A tyrosine on one of the target's helices stands out at this binding site, with a leucine-bearing loop to one side and acidic residues nearby. The target is a leucine-rich repeat protein kinase family protein from Rhynchospora, possibly a single domain of it, and the binder is a 93-residue minibinder. Every structure and effect reported here is computed, not measured.

Target sequence: MVDKKQFSFADLKVITSDFSDHIGTGGFGNVYKGYLENGKEVAVKVRSESSSQGVKQFLNEVKSLSRIHHKNLVSLIGYCIDGNHIALVYECMQEGNLQYWLRGNASPLPWKERLRIVFESAQGLEYLHKMCNPPLIHRDVKANNILLTTNLEAKLSDFGLVRALTGTHVFTQGLDGTAGYLDPNFAYSMQLTEKSDVYSFGVVLLEIITGKPAILQGPEESQHLTDFVRQDLSKGNIESILDPNMGGQHNLNSIWKVADSALRCTNELPTGRPDMTAIVTELKESLDLEMSSNETGHVPSGDRSPYSDFSRTERSVDNVIYGGNEEVALTGGMRLSDYGPAVR

Starting binder: PRRPTPEEIRAYLREFGDERSERQLRYFAEQYRRVLRRLRAEEGSSPDIDEALRAIDAYERADLPLEERWARFQVLRDRVRAIMEEAERRAAR

Here is the predicted structure of the unmutated complex.
């Protein structure tokens, strides 16, 4: 068991230069940039003092992250529990989150990079489901919670809602989860499994294809992204749904393969959804299609490697948004059954 | 699973916050409409589905205190769950 460093609030004041560099806002706190004594850049997530909400989430996140380690999961450096001050200290993810790259003012993100990011995210989620004992359900998979390093390496974040799967399902009456990503089966059954995370991940796959948010605002009513995509794909038309801001070249067969995976992930019935091991395999196959297509027809203008590395291309330090959780898409939902009397 | 008591609902609302509660209750009700409409498209109309869809509409139109809105939400959820569980049993045959 690796213990995490405990910081005093005074330590955090030094690290954050008195909380002077606000880089994000979550449902129960703010995120500030800071530097450790050795110069290492960190993100400090601080619970709002005026809210008793989120204490359980902060403590659950410390507990969860102390037990897990994977290259595609965000690393917790330490925590602060100092009087009423509760905070978490993470490695800083310099390139922010996937949602910002898809719909913010970031440079275009080519398909191959999108595909690499979700392949890496899938490995992190597979680890939680398959390598942890008991298996862990993340419960808030979404583009905002996929953070990126300087090299655009993906790491899952925000473990405040994580639950252990100690039987065939977890029963909860709470309304936790993010609109657009919530498993529709869970909404009425109150039963969570790892397949609930698979559904949410499928929505992310549709987001990287379309560049569109999980919920599409229409003039009279909103539409779920899965409904939008299914409508067009039933007509055999994938080109009409591709993100026009993707940039670069892409293999349309690779995109079709991911679309098919996403439709199966977003099956209304959990039993019709693949597990994350299958998704990791399918995304790897799609990525291989992109790498082989680079070998077939480009007139080389230089001696640049055909497997192009976009890990560090046009970093905008002023545009990095860490933590990305706005009040509308907050993960700090109510947890009625998580800490109450035993469920049946 | 049993429905929460009024006291449990009040405790939940104090912790969760009013605006968030209303937003999430609305979103869940919208998901119930989505799944019922899909079921109707696949299996045809039935009195249970049509009644549940009308109940969702009435629930959304009602101007209710949040505690009562939460209580009525539980009734709506139970109704949708029963319909969807029966449909799942049919599909398993």
């Amino acid at each position: 068991m690796v213990d995490k460093k405990q910081f005093s609030f005074a330590d955090l004041k030094v690290i954050t230069s008195d909380f002077s560099d606000h880089i994000g806002t979550g449902g129960f706190g703010n995120v500030y940039k800071g530097y450790l004594e050795n110069g290492k850049e960190v993100a400090v997530k601080v619970r709002s003092e005026s809210s008793s909400q989120g204490v359980k989430q902060f403590l659950n996140e410390v507990k969860s992250l102390s037990r897990i380690h994977h290259k595609n999961l965000v690393s917790l450096i330490g925590y602060c529990i100092d009087g009423n001050h509760i905070a978490l200290v993470y490695e800083c993810m310099q390139e922010g989150n996937l949602q910002y790259w898809l719909r913010g003012n970031a440079s275009p993100l080519p398909w191959k990079e999108r595909l690499r990011i979700v392949f890496e995210s899938a490995q992190g989620l597979e680890y939680l489901h398959k390598m942890c004992n008991p298996p862990l359900i993340h419960r808030d998979v979404k583009a905002n919670n996929i953070l990126l390093t300087t090299n655009l390496e993906a790491k899952l974040s925000d473990f405040g809602l994580v639950r252990a799967l100690t039987g065939t399902h977890v029963f909860t009456q709470g309304l936790d989860g993010t609109a657009g990503y919530l498993d529709p089966n869970f909404a009425y059954s109150m039963q969570l499994t790892e397949k609930s995370d698979v559904y949410s991940f499928g929505v992310v796959l549709l987001e990287i294809i379309t560049g569109k948010p999980a919920i599409l605002q229409g003039p009279e009513e909103s539409q779920h992204l899965t409904d939008f995509v299914r409508q067009d794909l039933s007509k055999g038309n994938i080109e009409s749904i591709l993100d026009p801001n993707m940039g670069g070249q892409h293999n349309l067969n690779s995109i079709w393969k991911v679309a098919d995976s996403a439709l199966r992930c977003t099956n209304e019935l959990p039993t019709g959804r693949p597990d994350m091991t299958a998704i990791v395999t399918e995304l790897k196959e799609s990525l291989d299609l992109e790498m082989s297509s680079n070998e077939t027809g480009h007139v080389p203008s230089g001696d640049r490697s055909p497997y192009s590395d976009f890990s560090r291309t046009e970093r905008s330090v002023d545009n990095v948004i860490y933590g990305g959780n706005e009040e509308v898409a907050l993960t700090g939902g109510m947890r009625l059954s998580d800490y109450g009397p035993a469920v049946r | 699973p049993r429905r929460p008591t009024p006291e449990e609902i009040r405790a939940y609302l104090r912790e969760f916050g009013d605006e968030r509660s209303e937003r999430q209750l609305r979103y869940f009700a919208e998901q119930y409409r989505r799944v019922l409409r899909r079921l109707r498209a696949e299996e045809g109309s039935s009195p249970d589905i049509d009644e549940a869809l009308r109940a969702i509409d009435a629930y959304e139109r009602a101007d209710l205190p949040l505690e009562e809105r939460w209580a009525r939400f539980q009734v709506l959820r139970d109704r949708v769950r029963a319909i969807m569980e029966e449909a799942e049993r049919r599909a398993a045959r």

That tyrosine, target Tyr188, meets Tyr32 on the binder's second helix and Arg77, Val80, Arg81, Met84 and Glu88 on its fourth. Target Leu175 lies against binder Gln24, Leu25, Phe28, Trp70 and Phe73, while binder Arg34 and Arg38 pair with target Asp227. Below, residues numbered above 93 are the target's, and the rest are the binder's unless marked. Each design is made from and compared with the baseline, the best design so far.

The p.Phe28Tyr/p.Tyr32Leu/p.Asp48Ala variant is predicted to bind better than the starting design. Tyr28 keeps the ring's packing against target Leu175, Leu182 and Ala187, adds Phe186, and hydrogen-bonds to the Asp176 backbone. Leu32 gives up Ala187 but stays on Tyr188, where Val35 joins it as the binder shifts. Position 48 makes no lasting contact. The new hydroxyl plausibly helps, though its effect is not isolated. All three changes enter the baseline.

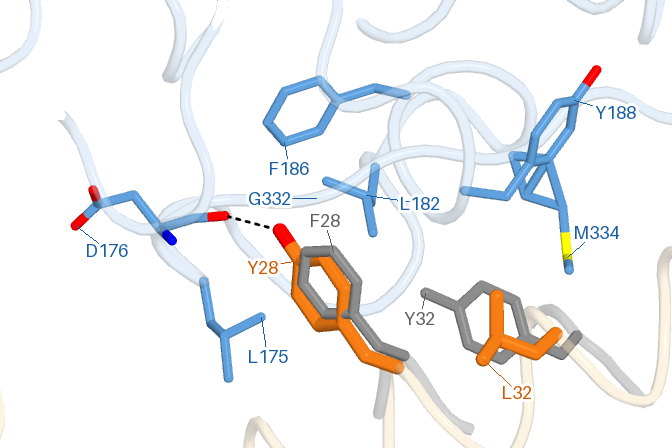
The p.Phe28Tyr/p.Tyr32Leu changes near target Leu175, Asp176 and Tyr188, with old side chains gray, new ones orange and target residues blue. In every panel, a dashed line is a polar contact in that particular model; the text follows the consensus of the predictions, so the two can differ.

If p.Arg20Ile/p.Gln74Tyr/p.Glu88Leu is tested, it is expected to come out behind the baseline. Tyr74 loses glutamine's hydrogen bond to the target Gln173 backbone, Leu88 reaches Leu269, and position 20 has no stable partner either way. The binder moves, and Tyr12, Gln24 and Leu25 lose contacts with the Leu175 loop, which may outweigh the added packing.

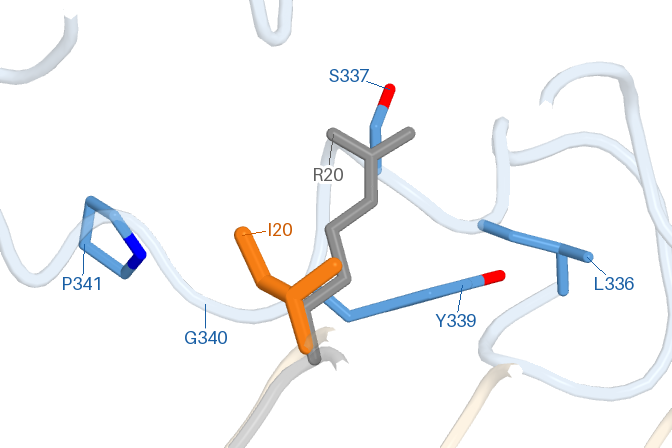
The p.Arg20Ile change near target Leu336 and Tyr339, with the old binder overlaid on the new pose.

The binder bearing p.Arg34Gln/p.Arg38Gln/p.Trp70Phe underperforms the baseline in the prediction. The neutral glutamines forfeit the second helix's salt bridges to target Asp227 and Glu268, whereas Phe70 still rests against Leu175. Lost charge pairing seems the likelier cause, but the smaller ring may contribute.

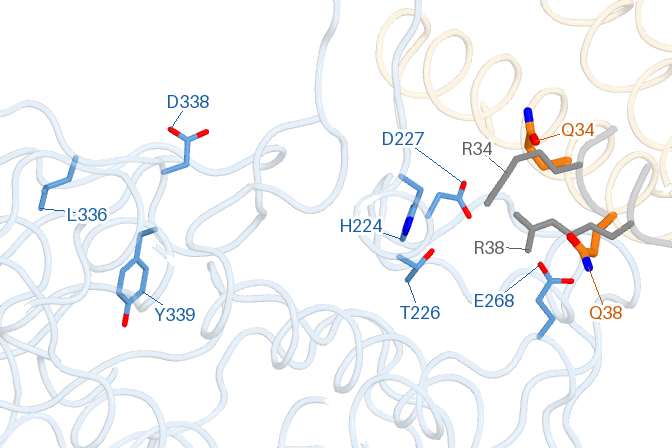
The p.Arg34Gln/p.Arg38Gln changes with target His224, Asp227 and Glu268.

The p.Glu8Met/p.Gln24Glu/p.Arg81Gln variant looks, as modelled, like a far worse binder than the baseline. Glu24 lacks the amide's hydrogen-bond donor and loses the bonds to the backbone of target Leu175 and Gly177. Gln81 keeps Tyr188 but leaves Ser189, and position 8 stays uninvolved. The loop backbone probably favors an amide over a carboxylate.

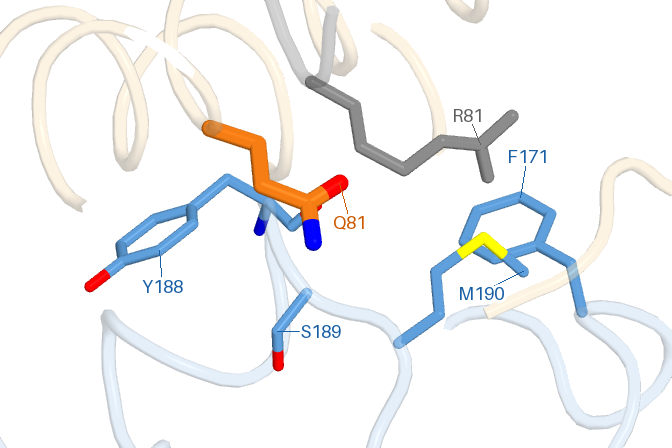
The p.Arg81Gln change with target Tyr188, Ser189 and Met190.

If tested, p.Gln31Asn/p.Val35Phe/p.Met84Gln is expected to fall far behind the baseline. Before the changes, Gln31 hydrogen-bonds to target His224, and Val35 and Met84 lie against Tyr188. The variant cannot be placed reliably, so shorter reach at 31, crowding at 35 and polarity at 84 remain only possible explanations.

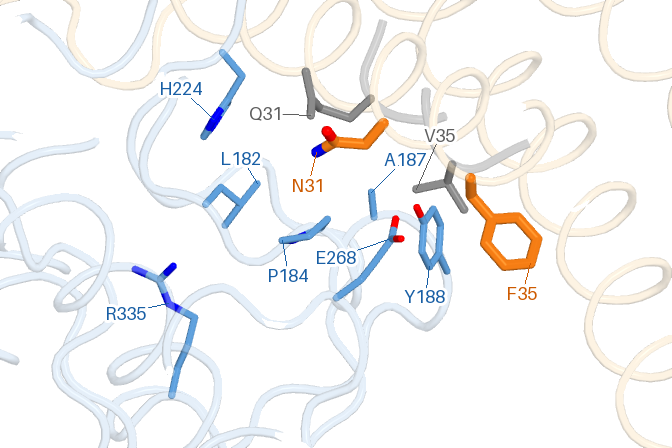
The p.Gln31Asn/p.Val35Phe changes with target Pro184, Tyr188 and His224.

The binder bearing p.Tyr27Phe/p.Phe73Tyr/p.Arg77Pro is predicted to underperform the baseline by a wide margin. No trustworthy arrangement emerges. In the baseline, Tyr27 hydrogen-bonds to target Gly180 and His224, Phe73 touches Leu175, and Arg77 bonds to the backbone of Gln173 and Ala187. Removing those donors could be costly, and proline may also distort the fourth helix.

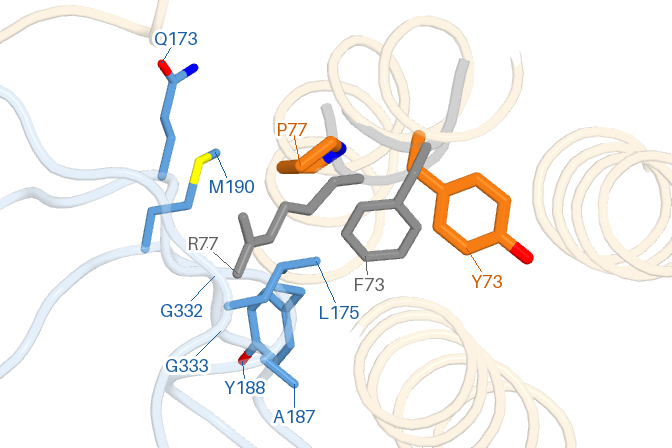
The p.Phe73Tyr/p.Arg77Pro changes, overlaid on the earlier pose, with target Leu175, Ala187 and Tyr188.

The p.Met84Tyr variant looks like a much worse binder than the baseline in the prediction. Tyr84 retains target Tyr188 and adds Leu269, but the binder shifts, Phe73 leaves Leu175, and Arg77 loses its bond to Gln173. A rigid ring seems to fit here less well than flexible methionine, despite the extra contact.

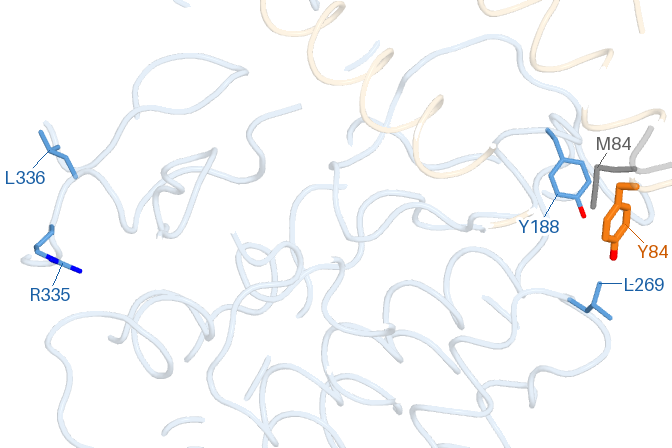
The p.Met84Tyr change with target Tyr188 and Leu269.

In a test, p.Arg20Glu is expected to trail the baseline. Neither side chain holds a steady target contact from this spot on the second helix, although the pose moves and Tyr12 gains packing on target Leu175. The contacts do not explain the decline.

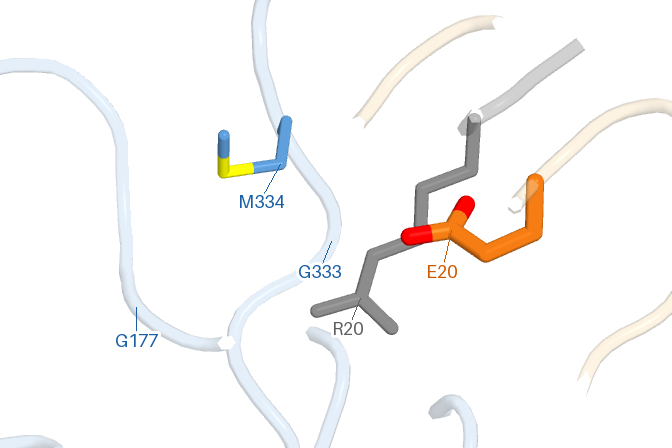
The p.Arg20Glu change with target Gly177, Gly333 and Met334.

The binder bearing p.Pro4Leu is predicted to outperform the baseline. In the binder's opening loop, leucine lies against target Gln173, as proline does. Hydrogen bonds from Tyr12 to Leu175 and from Arg77 to Gln173 disappear, along with Gln24's packing on Leu175, so the contacts offer no clear reason for the gain. The change joins the baseline.

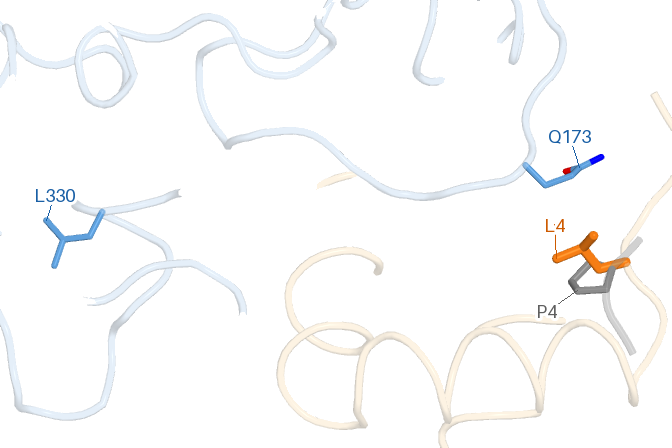
The p.Pro4Leu change with target Gln173 and Leu330.

The p.Arg26Ala/p.Gln31Ala/p.Met84Tyr variant is modelled as a far worse binder than the new baseline. Ala31 trades the hydrogen bond to target His224 for contact with Pro184, Tyr84 stays on Tyr188, and position 26 has no lasting partner. Tyr27 loses its hydrogen bonds, and Arg20 loses the salt bridge it makes to Asp176 in this baseline. Because Tyr84 is harmful alone, the cost of the alanines is unclear.

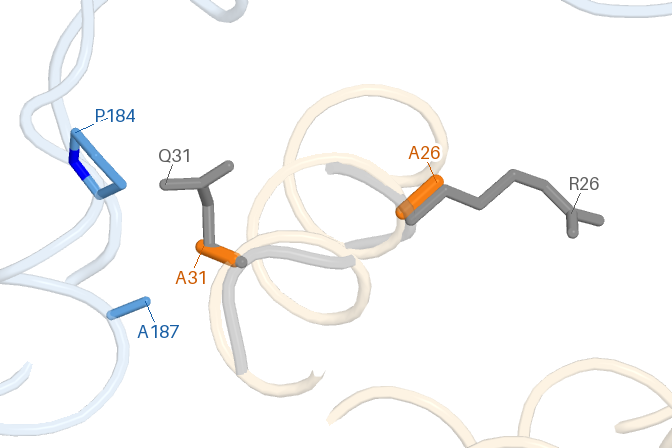
The p.Arg26Ala/p.Gln31Ala changes with target Pro184 and Ala187, the old binder overlaid on the new pose.

If p.Ser21Val/p.Val35Arg/p.Asp78Glu is tested, it is expected to finish about level with the baseline. Arg35 leaves target Pro184 but keeps Tyr188 and forms a salt bridge with Glu268. Positions 21 and 78 have little or no contact. Elsewhere, Arg20's salt bridge and Arg77's packing on Tyr188 are lost, perhaps cancelling the gains. The baseline stands.

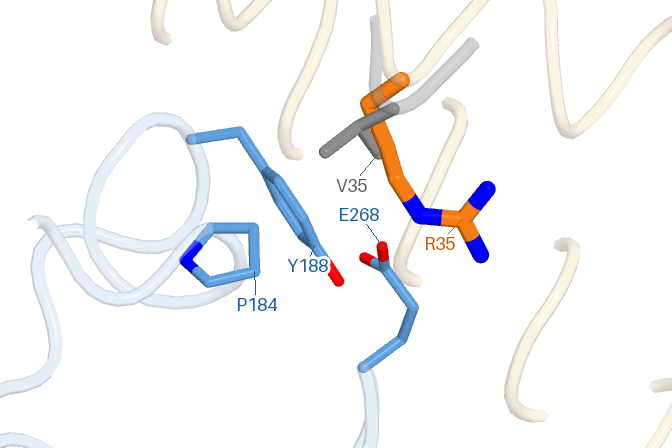
The p.Val35Arg change with target Pro184, Tyr188 and Glu268.

The binder bearing p.Arg38Lys performs much like the baseline in the prediction. Lysine preserves the salt bridges to target Asp227 and Glu268, suggesting that positive charge matters here more than arginine's shape. The change is not carried forward.

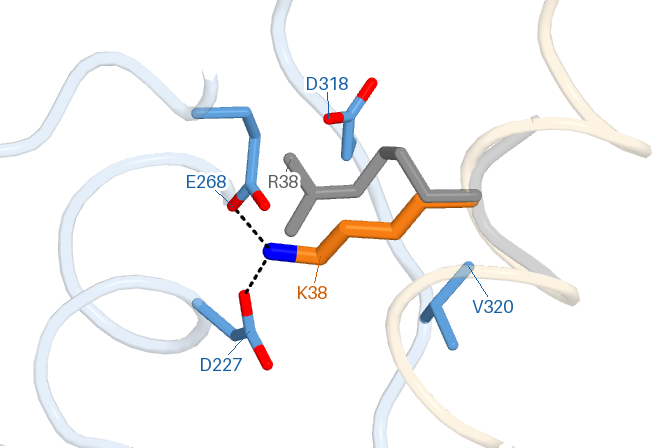
The p.Arg38Lys change with target Asp227 and Glu268.

The p.Glu15Tyr/p.Gln24Phe/p.Gln74Leu variant is predicted to bind far worse than the baseline. Tyr15 turns a glancing contact with target Gln53 into a hydrogen bond, and position 74 remains marginal. Phe24 touches Leu175 and Met190 but cannot make glutamine's backbone bonds, and the shifted binder's Arg2 and Leu4 release Gln173. As with Glu24, losing the amide is a plausible cause.

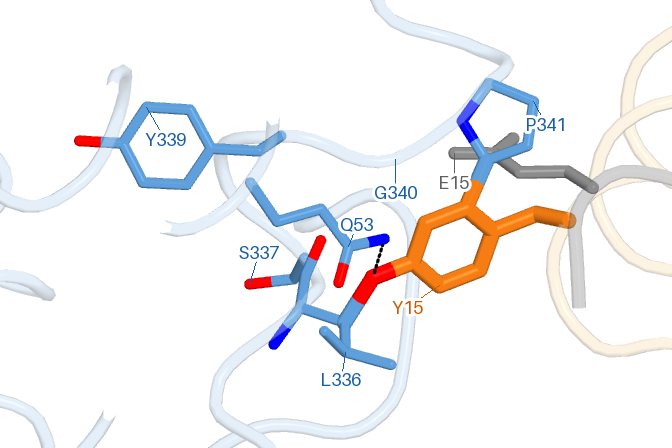
The p.Glu15Tyr change with target Gln53 and Pro341, the old binder overlaid on the new pose.

If p.Met84Tyr is tested with Leu4 in place, it is expected to land far behind the baseline. The ring again meets target Tyr188 and Leu269, this time with Tyr27 losing its bond to His224. The lost contacts differ between the two backgrounds, so the mechanism is uncertain, but the penalty repeats.

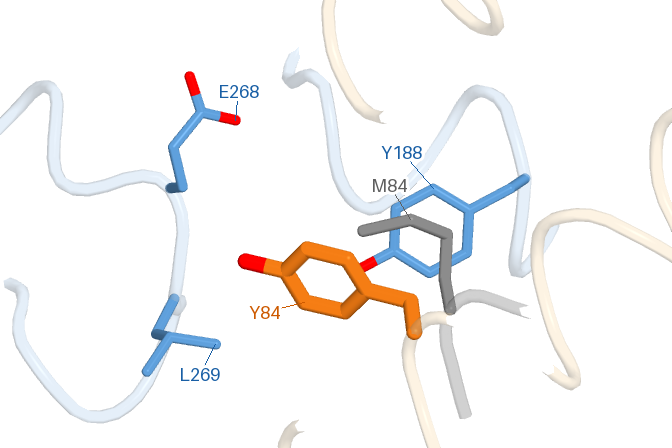
The p.Met84Tyr change with target Tyr188, Glu268 and Leu269.

The binder bearing p.Glu15Tyr/p.Arg23Lys/p.Trp70Thr greatly underperforms the baseline as computed. None of the new side chains holds on to the target: Lys23 drops the salt bridge to Glu327, and Thr70 no longer reaches Leu175. Arg2 and Leu4 also leave Gln173. Threonine is probably too small to replace an aromatic ring here, though its share is unresolved.

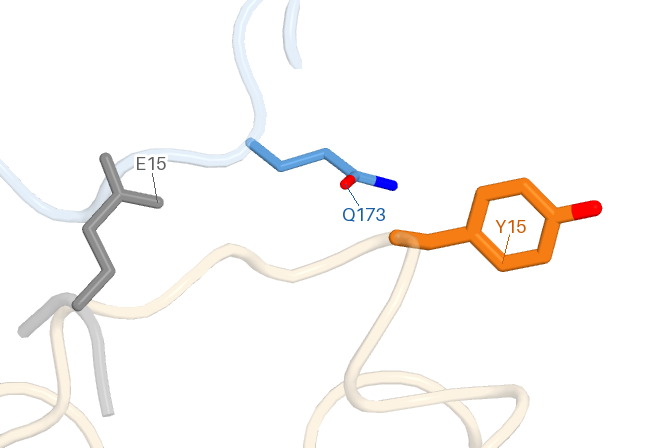
The p.Glu15Tyr change with target Gln173, the old binder overlaid on the new pose.

The p.Arg2Leu/p.Trp70Leu/p.Arg81Phe variant looks like a far worse binder than the baseline in the prediction. It alters Arg2, whose backbone bonds to target Gln173, Trp70 beside Leu175, and Arg81, which spans Tyr188 to Met190. Disturbing these patches together may be too much, but with no dependable pose the cause stays open.

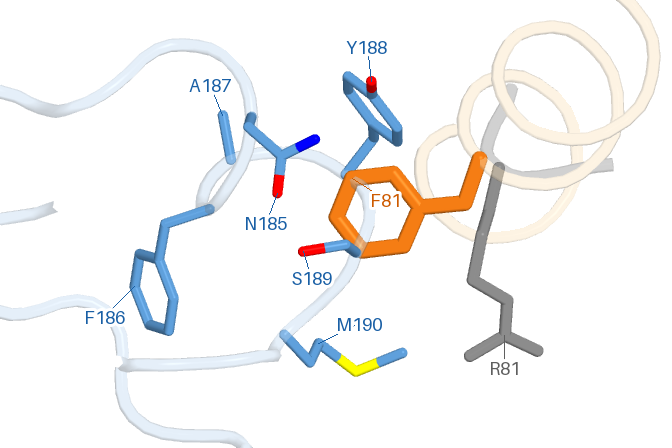
The p.Arg81Phe change, overlaid on the earlier pose, with target Tyr188, Ser189 and Met190.

The best design overall is p.Pro4Leu/p.Phe28Tyr/p.Tyr32Leu/p.Asp48Ala, which has a confidently modelled interface and is predicted to bind better than the start.

Final binder: PRRLTPEEIRAYLREFGDERSERQLRYYAEQLRRVLRRLRAEEGSSPAIDEALRAIDAYERADLPLEERWARFQVLRDRVRAIMEEAERRAAR

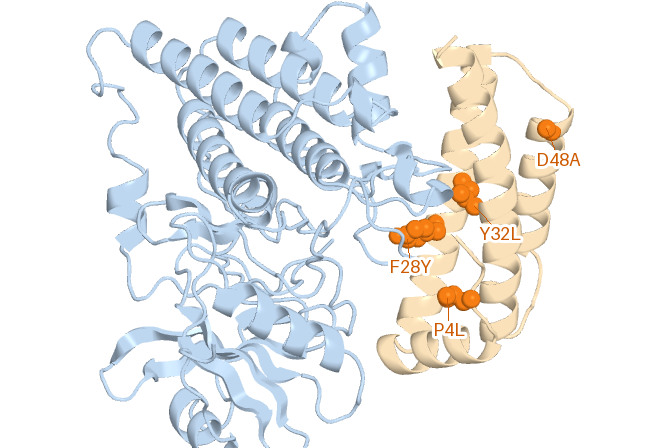
The whole final complex, with the target pale blue, the binder pale orange and side chains that differ from the start as orange spheres.

The predictions favor a binder that packs around target Leu175 and Tyr188 while hydrogen-bonding to the nearby backbone. At the Leu175 loop, that means an amide at binder position 24, tyrosines at 27 and 28, and aromatic bulk at 70 and 73. Around Tyr188, it means Leu32, flexible Met84 and the long arginines at 77 and 81, with valine or apparently arginine at 35. The predictions also favor Leu4, Arg20, Gln31 facing target His224, and positive charge at 34 and 38 facing the acidic patch, where lysine serves at 38.

The clearest things to avoid are tyrosine at 84 and glutamate at 20, each unfavorable alone. Replacing Gln24 or Gln31, shrinking Trp70, neutralizing 34 and 38, and putting proline in the fourth helix also look unfavorable, though that evidence comes only from combined changes.